The target is Tail component: MDLVEQVYEALAKDTKLTELLADGKEGIRADLTSYSGRYPVLCYQVISDVPHLFGDDLELARRVTVQISVLTRNGSDAEIVVRVQKIMNSLGWTRESTNRIMDGKIRVTVIRFIVAEVEYE

The starting binder is a nanobody, numbered sequentially along its chain: QVQLQESGGGLVQPGGSLRLSCAASGSTSSIAIMGWYRQAPGKQRELVAAISSIGNPIYADSVKGRFTISRDNAKNTVYLQMNSLKPEDTAVYYCTAFDILSDPRYWGQGTQVTVSS

This is the structural model for those sequences.
């Protein structure tokens, strides 16, 4: 199971998270182009997957960044954001950044998580 | 900011087994890779095994099939199960950890493993 599938499965199986989303686990989306527009909703994307050297004399690794966007309308996203961070941490992802964008009534909280996968070759 | 404490080294007969442990303490929230290196007298330090925070391992060719690395993220601890030990495995084994956010690498003090009849 690739990294993105693992992220999706972990988010989708967490009932505390899915109960906070308007469409439950169907509100955990790889994109929003066909989505009905009900809030709250999550979008997840791989935004970087690059080679990375760790340390002076070390293993080549892939540094993978996943962005999770929490979209809410008329309300706080705090519970959703905390839950997402907990789930991603338990999978072994490190939070790199959190940014917030307000677009009229829509709050978009963008959370970036990073992980390294070791590669010998 | 991170301290690594190794344990489990010692003297063992050829064909025997040892289990090394390394616990990380301090600012451990962004440790992405933990692993083991070894250095025998007169040789350069070499990678033995490493494991990501996701749990995906790699191994040096010389230890594949005999050694198993595992990681308990809740305890910030990495383990090396060493089976079918050979005299060639004699070395000081060093735990290492790598922080993905700030790029520092940490080393333990080392634990001696001696495989001898």
């Amino acid at each position: 199971m690739d990294l993105v599938e693992q992220v999706y499965e972990a988010l989708a199986k967490d009932t505390k998270l899915t109960e906070l989303l308007a469409d439950g686990k169907e509100g955990i989306r790889a994109d929003l182009t066909s989505y009905s527009g009900r809030y709250p909703v999550l979008c997840y994307q791989v935004i970087s997957d690059v080679p990375h050297l760790f340390g002076d004399d070390l293993e080549l690794a892939r540094r993978v960044t996943v962005q999770i966007s929490v979209l809410t309308r008329n309300g706080s996203d705090a519970e959703i954001v905390v839950r997402v961070q907990k789930i991603m941490n338990s999978l072994g992802w490190t939070r790199e950044s959190t940014n917030r964008i307000m677009d009229g009534k829509i709050r978009v909280t963008v959370i970036r998580f990073i992980v390294a996968e070791v590669e010998y070759e | 900011q991170v301290q690594l404490q190794e344990s489990g080294g010692g003297l063992v007969q050829p064909g025997g087994s040892l289990r090394l442990s390394c616990a990380a303490s301090g600012s451990t929230s962004s440790i992405a890779i933990m692993g083991w290196y070894r250095q025998a007298p007169g040789k350069q330090r070499e990678l033995v095994a490493a494991i990501s925070s996701i749990g995906n391992p790699i191994y040096a060719d010389s230890v594949k099939g005999r050694f198993t690395i595992s990681r308990d993220n809740a305890k910030n601890t990495v383990y090396l199960q060493m089976n079918s030990l050979k005299p060639e495995d004699t070395a000081v084994y060093y735990c290492t950890a790598f922080d993905i956010l700030s790029d520092p690498r940490y080393w333990g003090q080392g634990t001696q493993v001696t495989v001898s009849s």

All structures and binding effects here are computed predictions, not laboratory measurements.

Is binding to the target diminished in the F98Y+I100N mutant?

Result: Yes, predicted binding is diminished. In the binder's CDR3 loop, Y98 keeps its contact with target F54 and trades G55 for a hydrogen bond to E59. Binder I100 lay against target F54, T94, I114, V115 and A116, and asparagine exchanges some of that packing for hydrogen bonds. These may be poor compensation on such a greasy patch, though either mutation could be responsible.

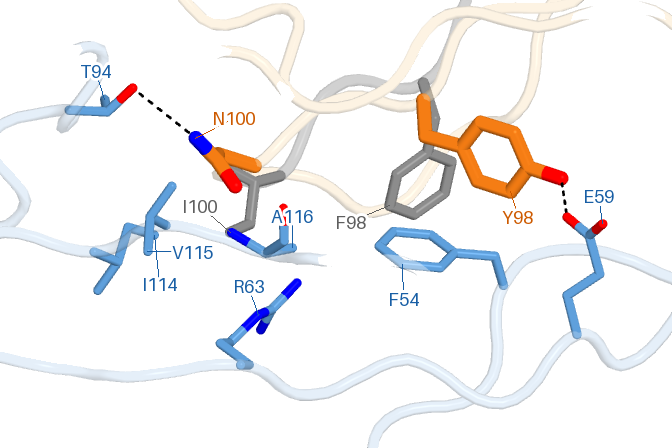
F98Y+I100N near target F54, E59 and I114, with old side chains gray, new ones orange and target residues blue. These views use one predicted model apiece and draw its polar contacts as dashes; the description keeps to bonds found in a majority of the models.

How does N56Q+I58V rate as a change to the binder?

Result: Neutral, most likely, so the starting design remains the running best. In CDR2, the longer Q56 hydrogen bonds to the backbone of target V118 instead of to E117. The smaller V58 still reaches target V118 and Y120.

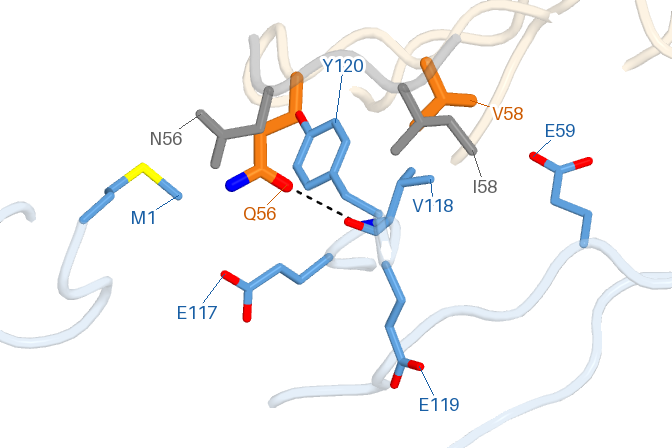
N56Q+I58V beside target E117, V118 and Y120.

Claim: D103E+R105L binds better than the running best. Agree or disagree?

Result: Agree, it is predicted to bind better and becomes the running best. In CDR3, D103 only grazed the target, whereas glutamate, one carbon longer, hydrogen bonds to target H52 and forms a salt bridge with R63. Binder position 105 shifts from target L58 to G55, and framework R45 gains a salt bridge to target D56. The new charge pairs plausibly help.

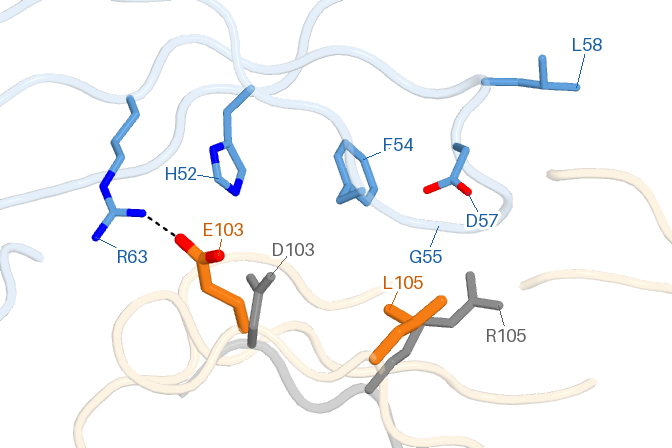
D103E+R105L with target H52, G55, L58 and R63.

Is the effect of N56D+Y59Q on affinity enhancing, neutral or detrimental?

Result: Detrimental, in the model. Binder N56 hydrogen bonded to target E117, and aspartate instead puts a negative charge beside that acid, probably repelling it. Also in CDR2, Y59 had only skimmed target Y120, and glutamine finds no lasting partner.

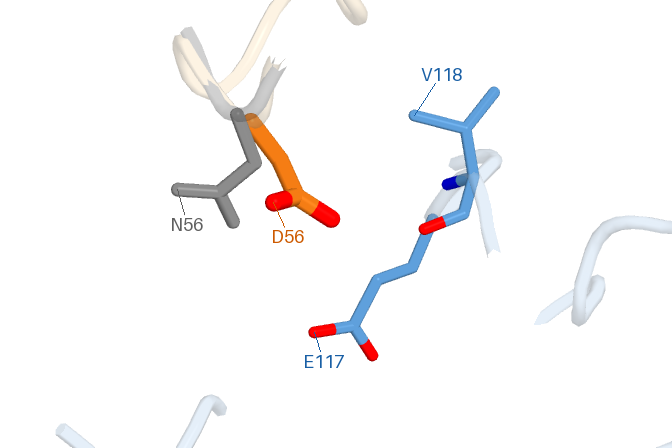
N56D next to target E117 and V118.

Is the P57N+E103I version a better binder than the running best?

Result: No, it is predicted to be poorer. CDR2 position 57 hardly meets target V118 with either side chain. Isoleucine at 103 gives up both the hydrogen bond to target H52 and the salt bridge to R63, which looks like the more costly change.

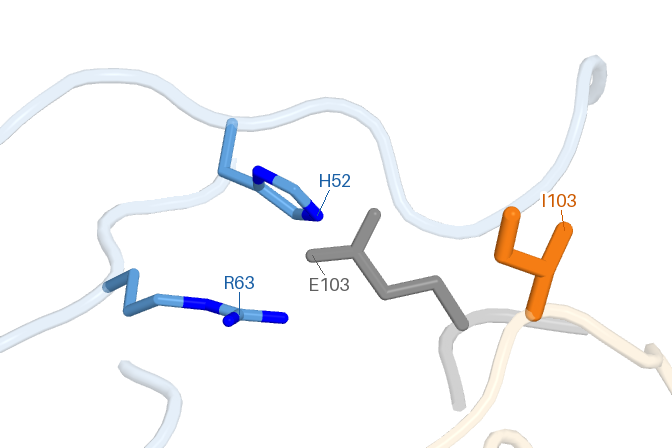
E103I facing target H52 and R63.

Is S52Y+I58L likely to hurt the interaction?

Result: Yes, it is expected to hurt badly. In CDR2, S52 hydrogen bonded to target E117, while I58 rested on target V118, E119 and Y120. The mutant cannot be placed reliably on the target, so its contacts are unknown. A tyrosine ring may simply be too large for the serine's space.

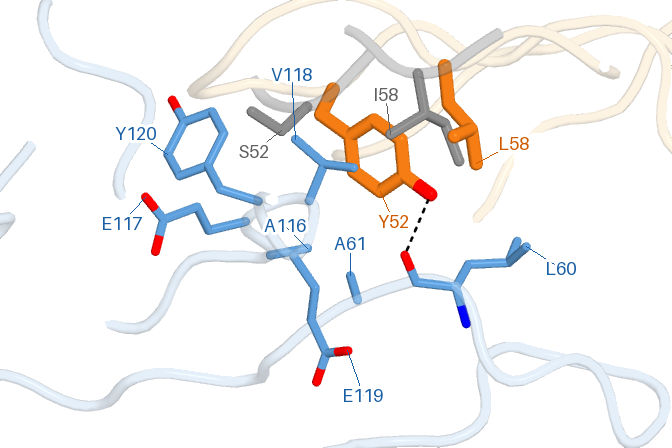
S52Y+I58L with target E117, V118 and Y120.

Does N56Q+I58V diminish binding now that the binder carries D103E+R105L?

Result: Yes, modelled binding is diminished. Q56 bonds to both target E117 and the V118 backbone, while V58 keeps target V118 and Y120 but loses E119. Farther away, framework Y37 and R45 lose their links to target E59 and D56. Those losses may explain why a previously neutral pair now carries a cost.

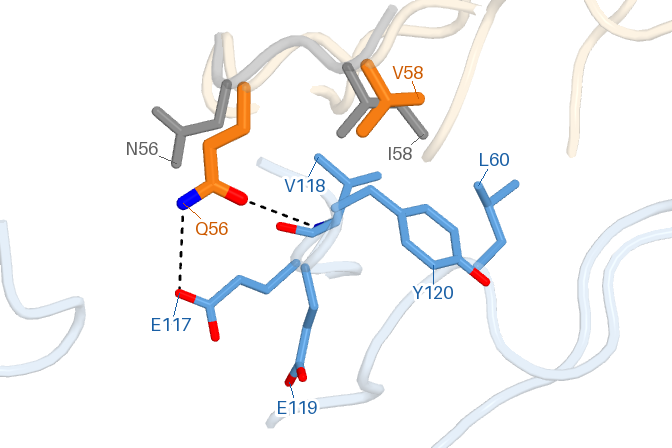
N56Q+I58V along target residues E117 to Y120.

How should we rate E103D+P104R?

Result: Beneficial, according to the prediction, and it becomes the running best. Back to aspartate, CDR3 position 103 keeps the hydrogen bond to target H52 but drops the R63 salt bridge, so that bridge appears dispensable. Neither proline nor arginine at 104 holds a consistent contact with the target. The contacts do not explain this gain.

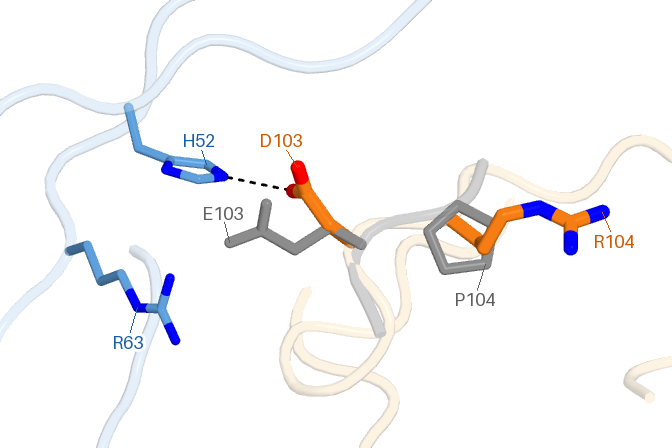
E103D+P104R with target H52 and R63.

Claim: Y59I+I100E improves on the running best. Agree or disagree?

Result: Disagree; predicted binding is far worse. Binder position 59 stays at the fringe of target Y120. E100 hydrogen bonds to target T94 and the A116 backbone, but brings a charge against the hydrophobic I114 and V115, where shedding water is probably expensive. Binder S52 also loses its bond to target E117.

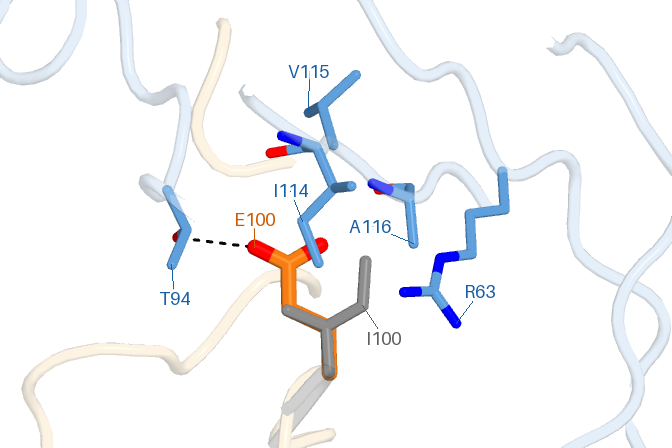
I100E among target T94, I114, V115 and A116.

How would you classify I33W+L101T: enhancing, neutral or detrimental?

Result: Strongly detrimental to computed affinity. I33 in CDR1 fitted against target F54, A116 and V118, and tryptophan loses A116 despite its size. In CDR3, threonine retains little of L101's contact with target T94. The bulky ring may displace its neighbours, since binder S52 also lets go of target E117.

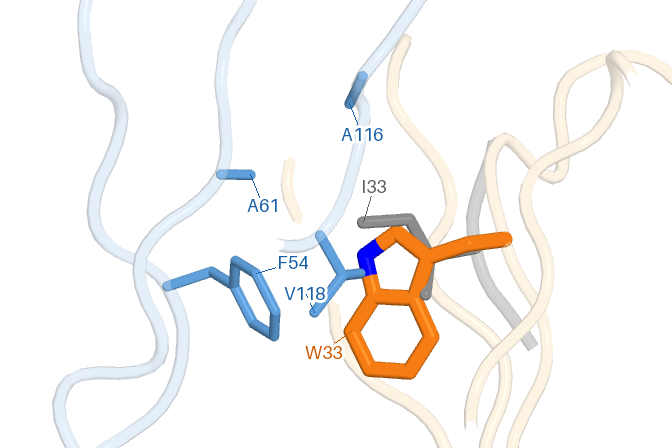
I33W beside target F54, A116 and V118.

Does I58V+L105D make a better binder than the running best?

Result: Yes, it is the better binder in the model, and both mutations are carried forward. V58 preserves the packing on target V118 and Y120. In CDR3, L105 leaned on target F54 and G55, whereas aspartate hydrogen bonds to the backbone of G55 and D56. Those bonds may outweigh the like charge of target D56, though the aspartate is never tested alone.

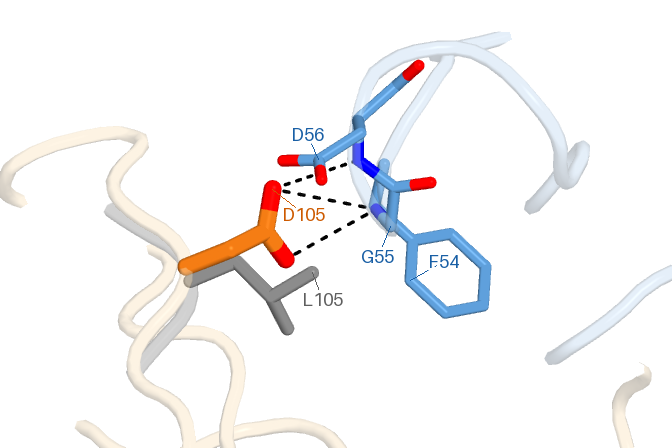
L105D with target F54, G55 and D56.

Would you expect S53Q+L101V to hurt the interaction?

Result: Yes, the predicted damage is large. In CDR2, glutamine still touches target G92 but lacks the serine's hydrogen bond to its backbone. The shorter V101 scarcely reaches target T94, which binder I100 also loses. Side chain length may matter at both sites.

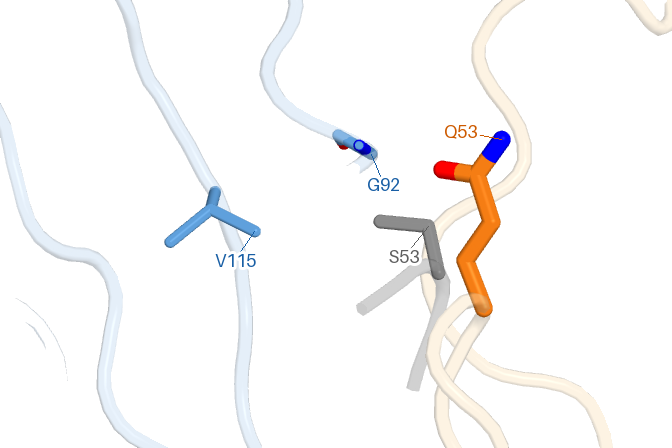
S53Q near target G92 and V115.

Is binding diminished in the S30A+I100N mutant?

Result: Yes, predicted binding falls sharply. CDR1 position 30 only brushes target T94 before and after. N100 hydrogen bonds to target R63 and still meets I114, but loses the isoleucine's packing on T94, V115 and A116. Once more, polar bonds seem a poor substitute for hydrophobic coverage here.

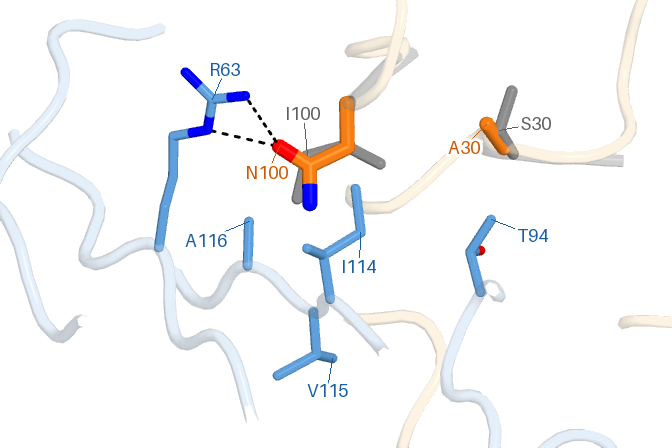
S30A+I100N with target R63, T94 and I114.

What rating does I100F+L101D deserve?

Result: Very harmful, by the prediction. F100 keeps most of the isoleucine's partners but misses target T94, and D101 has no stable contact at all. Neither CDR3 residue now covers target T94, a possible cause, although the ring's effect cannot be separated from that of the new charge.

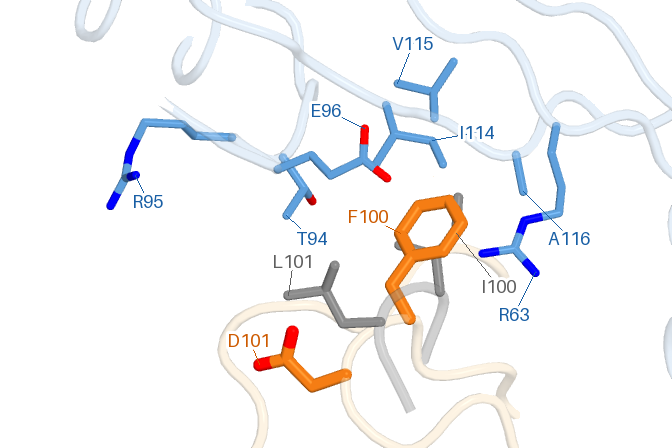
I100F+L101D near target R63, T94 and I114 to A116.

Claim: I33V+F98L binds better than the running best. Agree or disagree?

Result: Disagree; it is modelled to bind far worse. Both smaller residues keep their partners: target F54, A116 and V118 for V33, and target H52 and F54 for L98. However, binder I100 loses target T94, V115 and A116. Trimming these side chains may change how CDR3 sits, even though both remain hydrophobic.

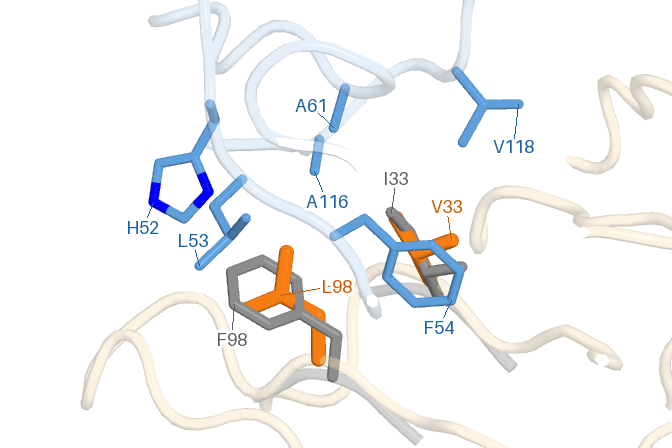
I33V+F98L against target H52, F54, A116 and V118.

Is S52G+I100V enhancing, neutral or detrimental for affinity?

Result: Highly detrimental, as computed. Glycine has no hydroxyl to bond with target E117, and binder N56 loses that partner too. Valine, one carbon short of isoleucine, packs against target I114 and A116 but no longer T94 or V115. Both CDR2 and CDR3 give up contacts, so either could account for the drop.

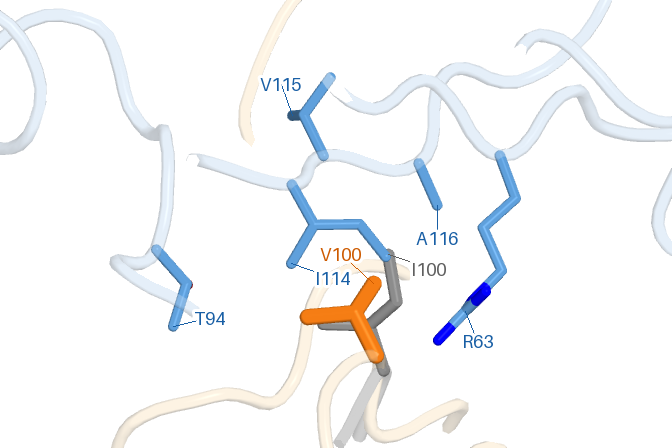
I100V with target R63, T94 and I114 to A116.

Is the I54V+N56S mutant a better binder than the running best?

Result: No, it is expected to be poorer. In CDR2, V54 keeps target G92 and V115 and picks up L3, but loses W93 and E117. S56 seems too short to maintain the asparagine's hydrogen bond to target E117. A looser hold on that glutamate is a plausible cause.

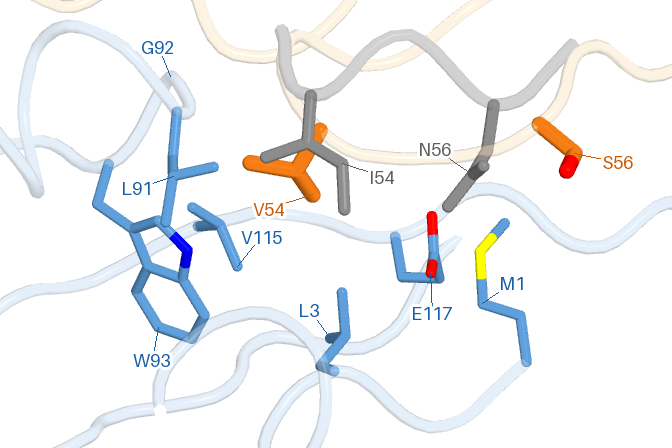
I54V+N56S among target L3, G92, W93, V115 and E117.

The best design overall carries I58V+P104R+R105D relative to the start, with a confidently modelled interface and far better predicted binding: QVQLQESGGGLVQPGGSLRLSCAASGSTSSIAIMGWYRQAPGKQRELVAAISSIGNPVYADSVKGRFTISRDNAKNTVYLQMNSLKPEDTAVYYCTAFDILSDRDYWGQGTQVTVSS

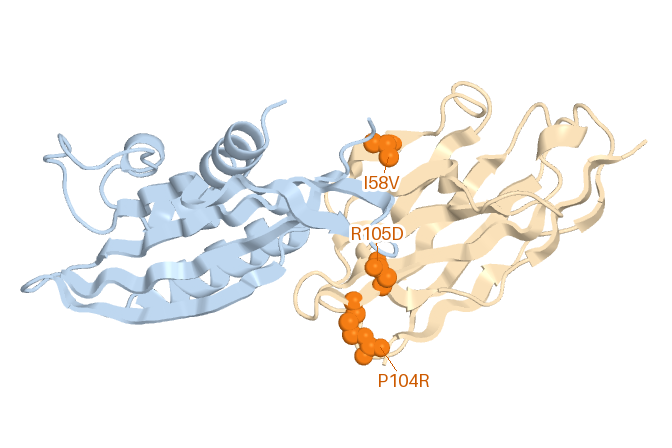
The whole final complex, with the target pale blue, the binder pale orange and the side chains of I58V+P104R+R105D as orange spheres.

So what does this target want? Because the mutations come in pairs, the lessons for single positions are inferences. The predictions favor closely fitted hydrophobic side chains over the target's strands: binder I33 and F98 around target F54, I100 across target T94 and I114 to A116, and L101 on target T94. Binder I54 covers target G92, W93 and V115, while valine at 58 suffices for target V118 and Y120.

Around that core, they favor compact hydrogen bonding groups: binder S52 and N56 for target E117, S53 for the target's G92 backbone, an acid at 103 for target H52, and aspartate at 105 for the backbone of target G55 and D56. Binder R104 belongs to the best design but has no clear interface role.

They disfavor mutants that replace binder I100, resize I33 or S52, shorten L101, or set an acid against target E117. On this surface, extra hydrogen bonds do not appear to repay lost packing in the core.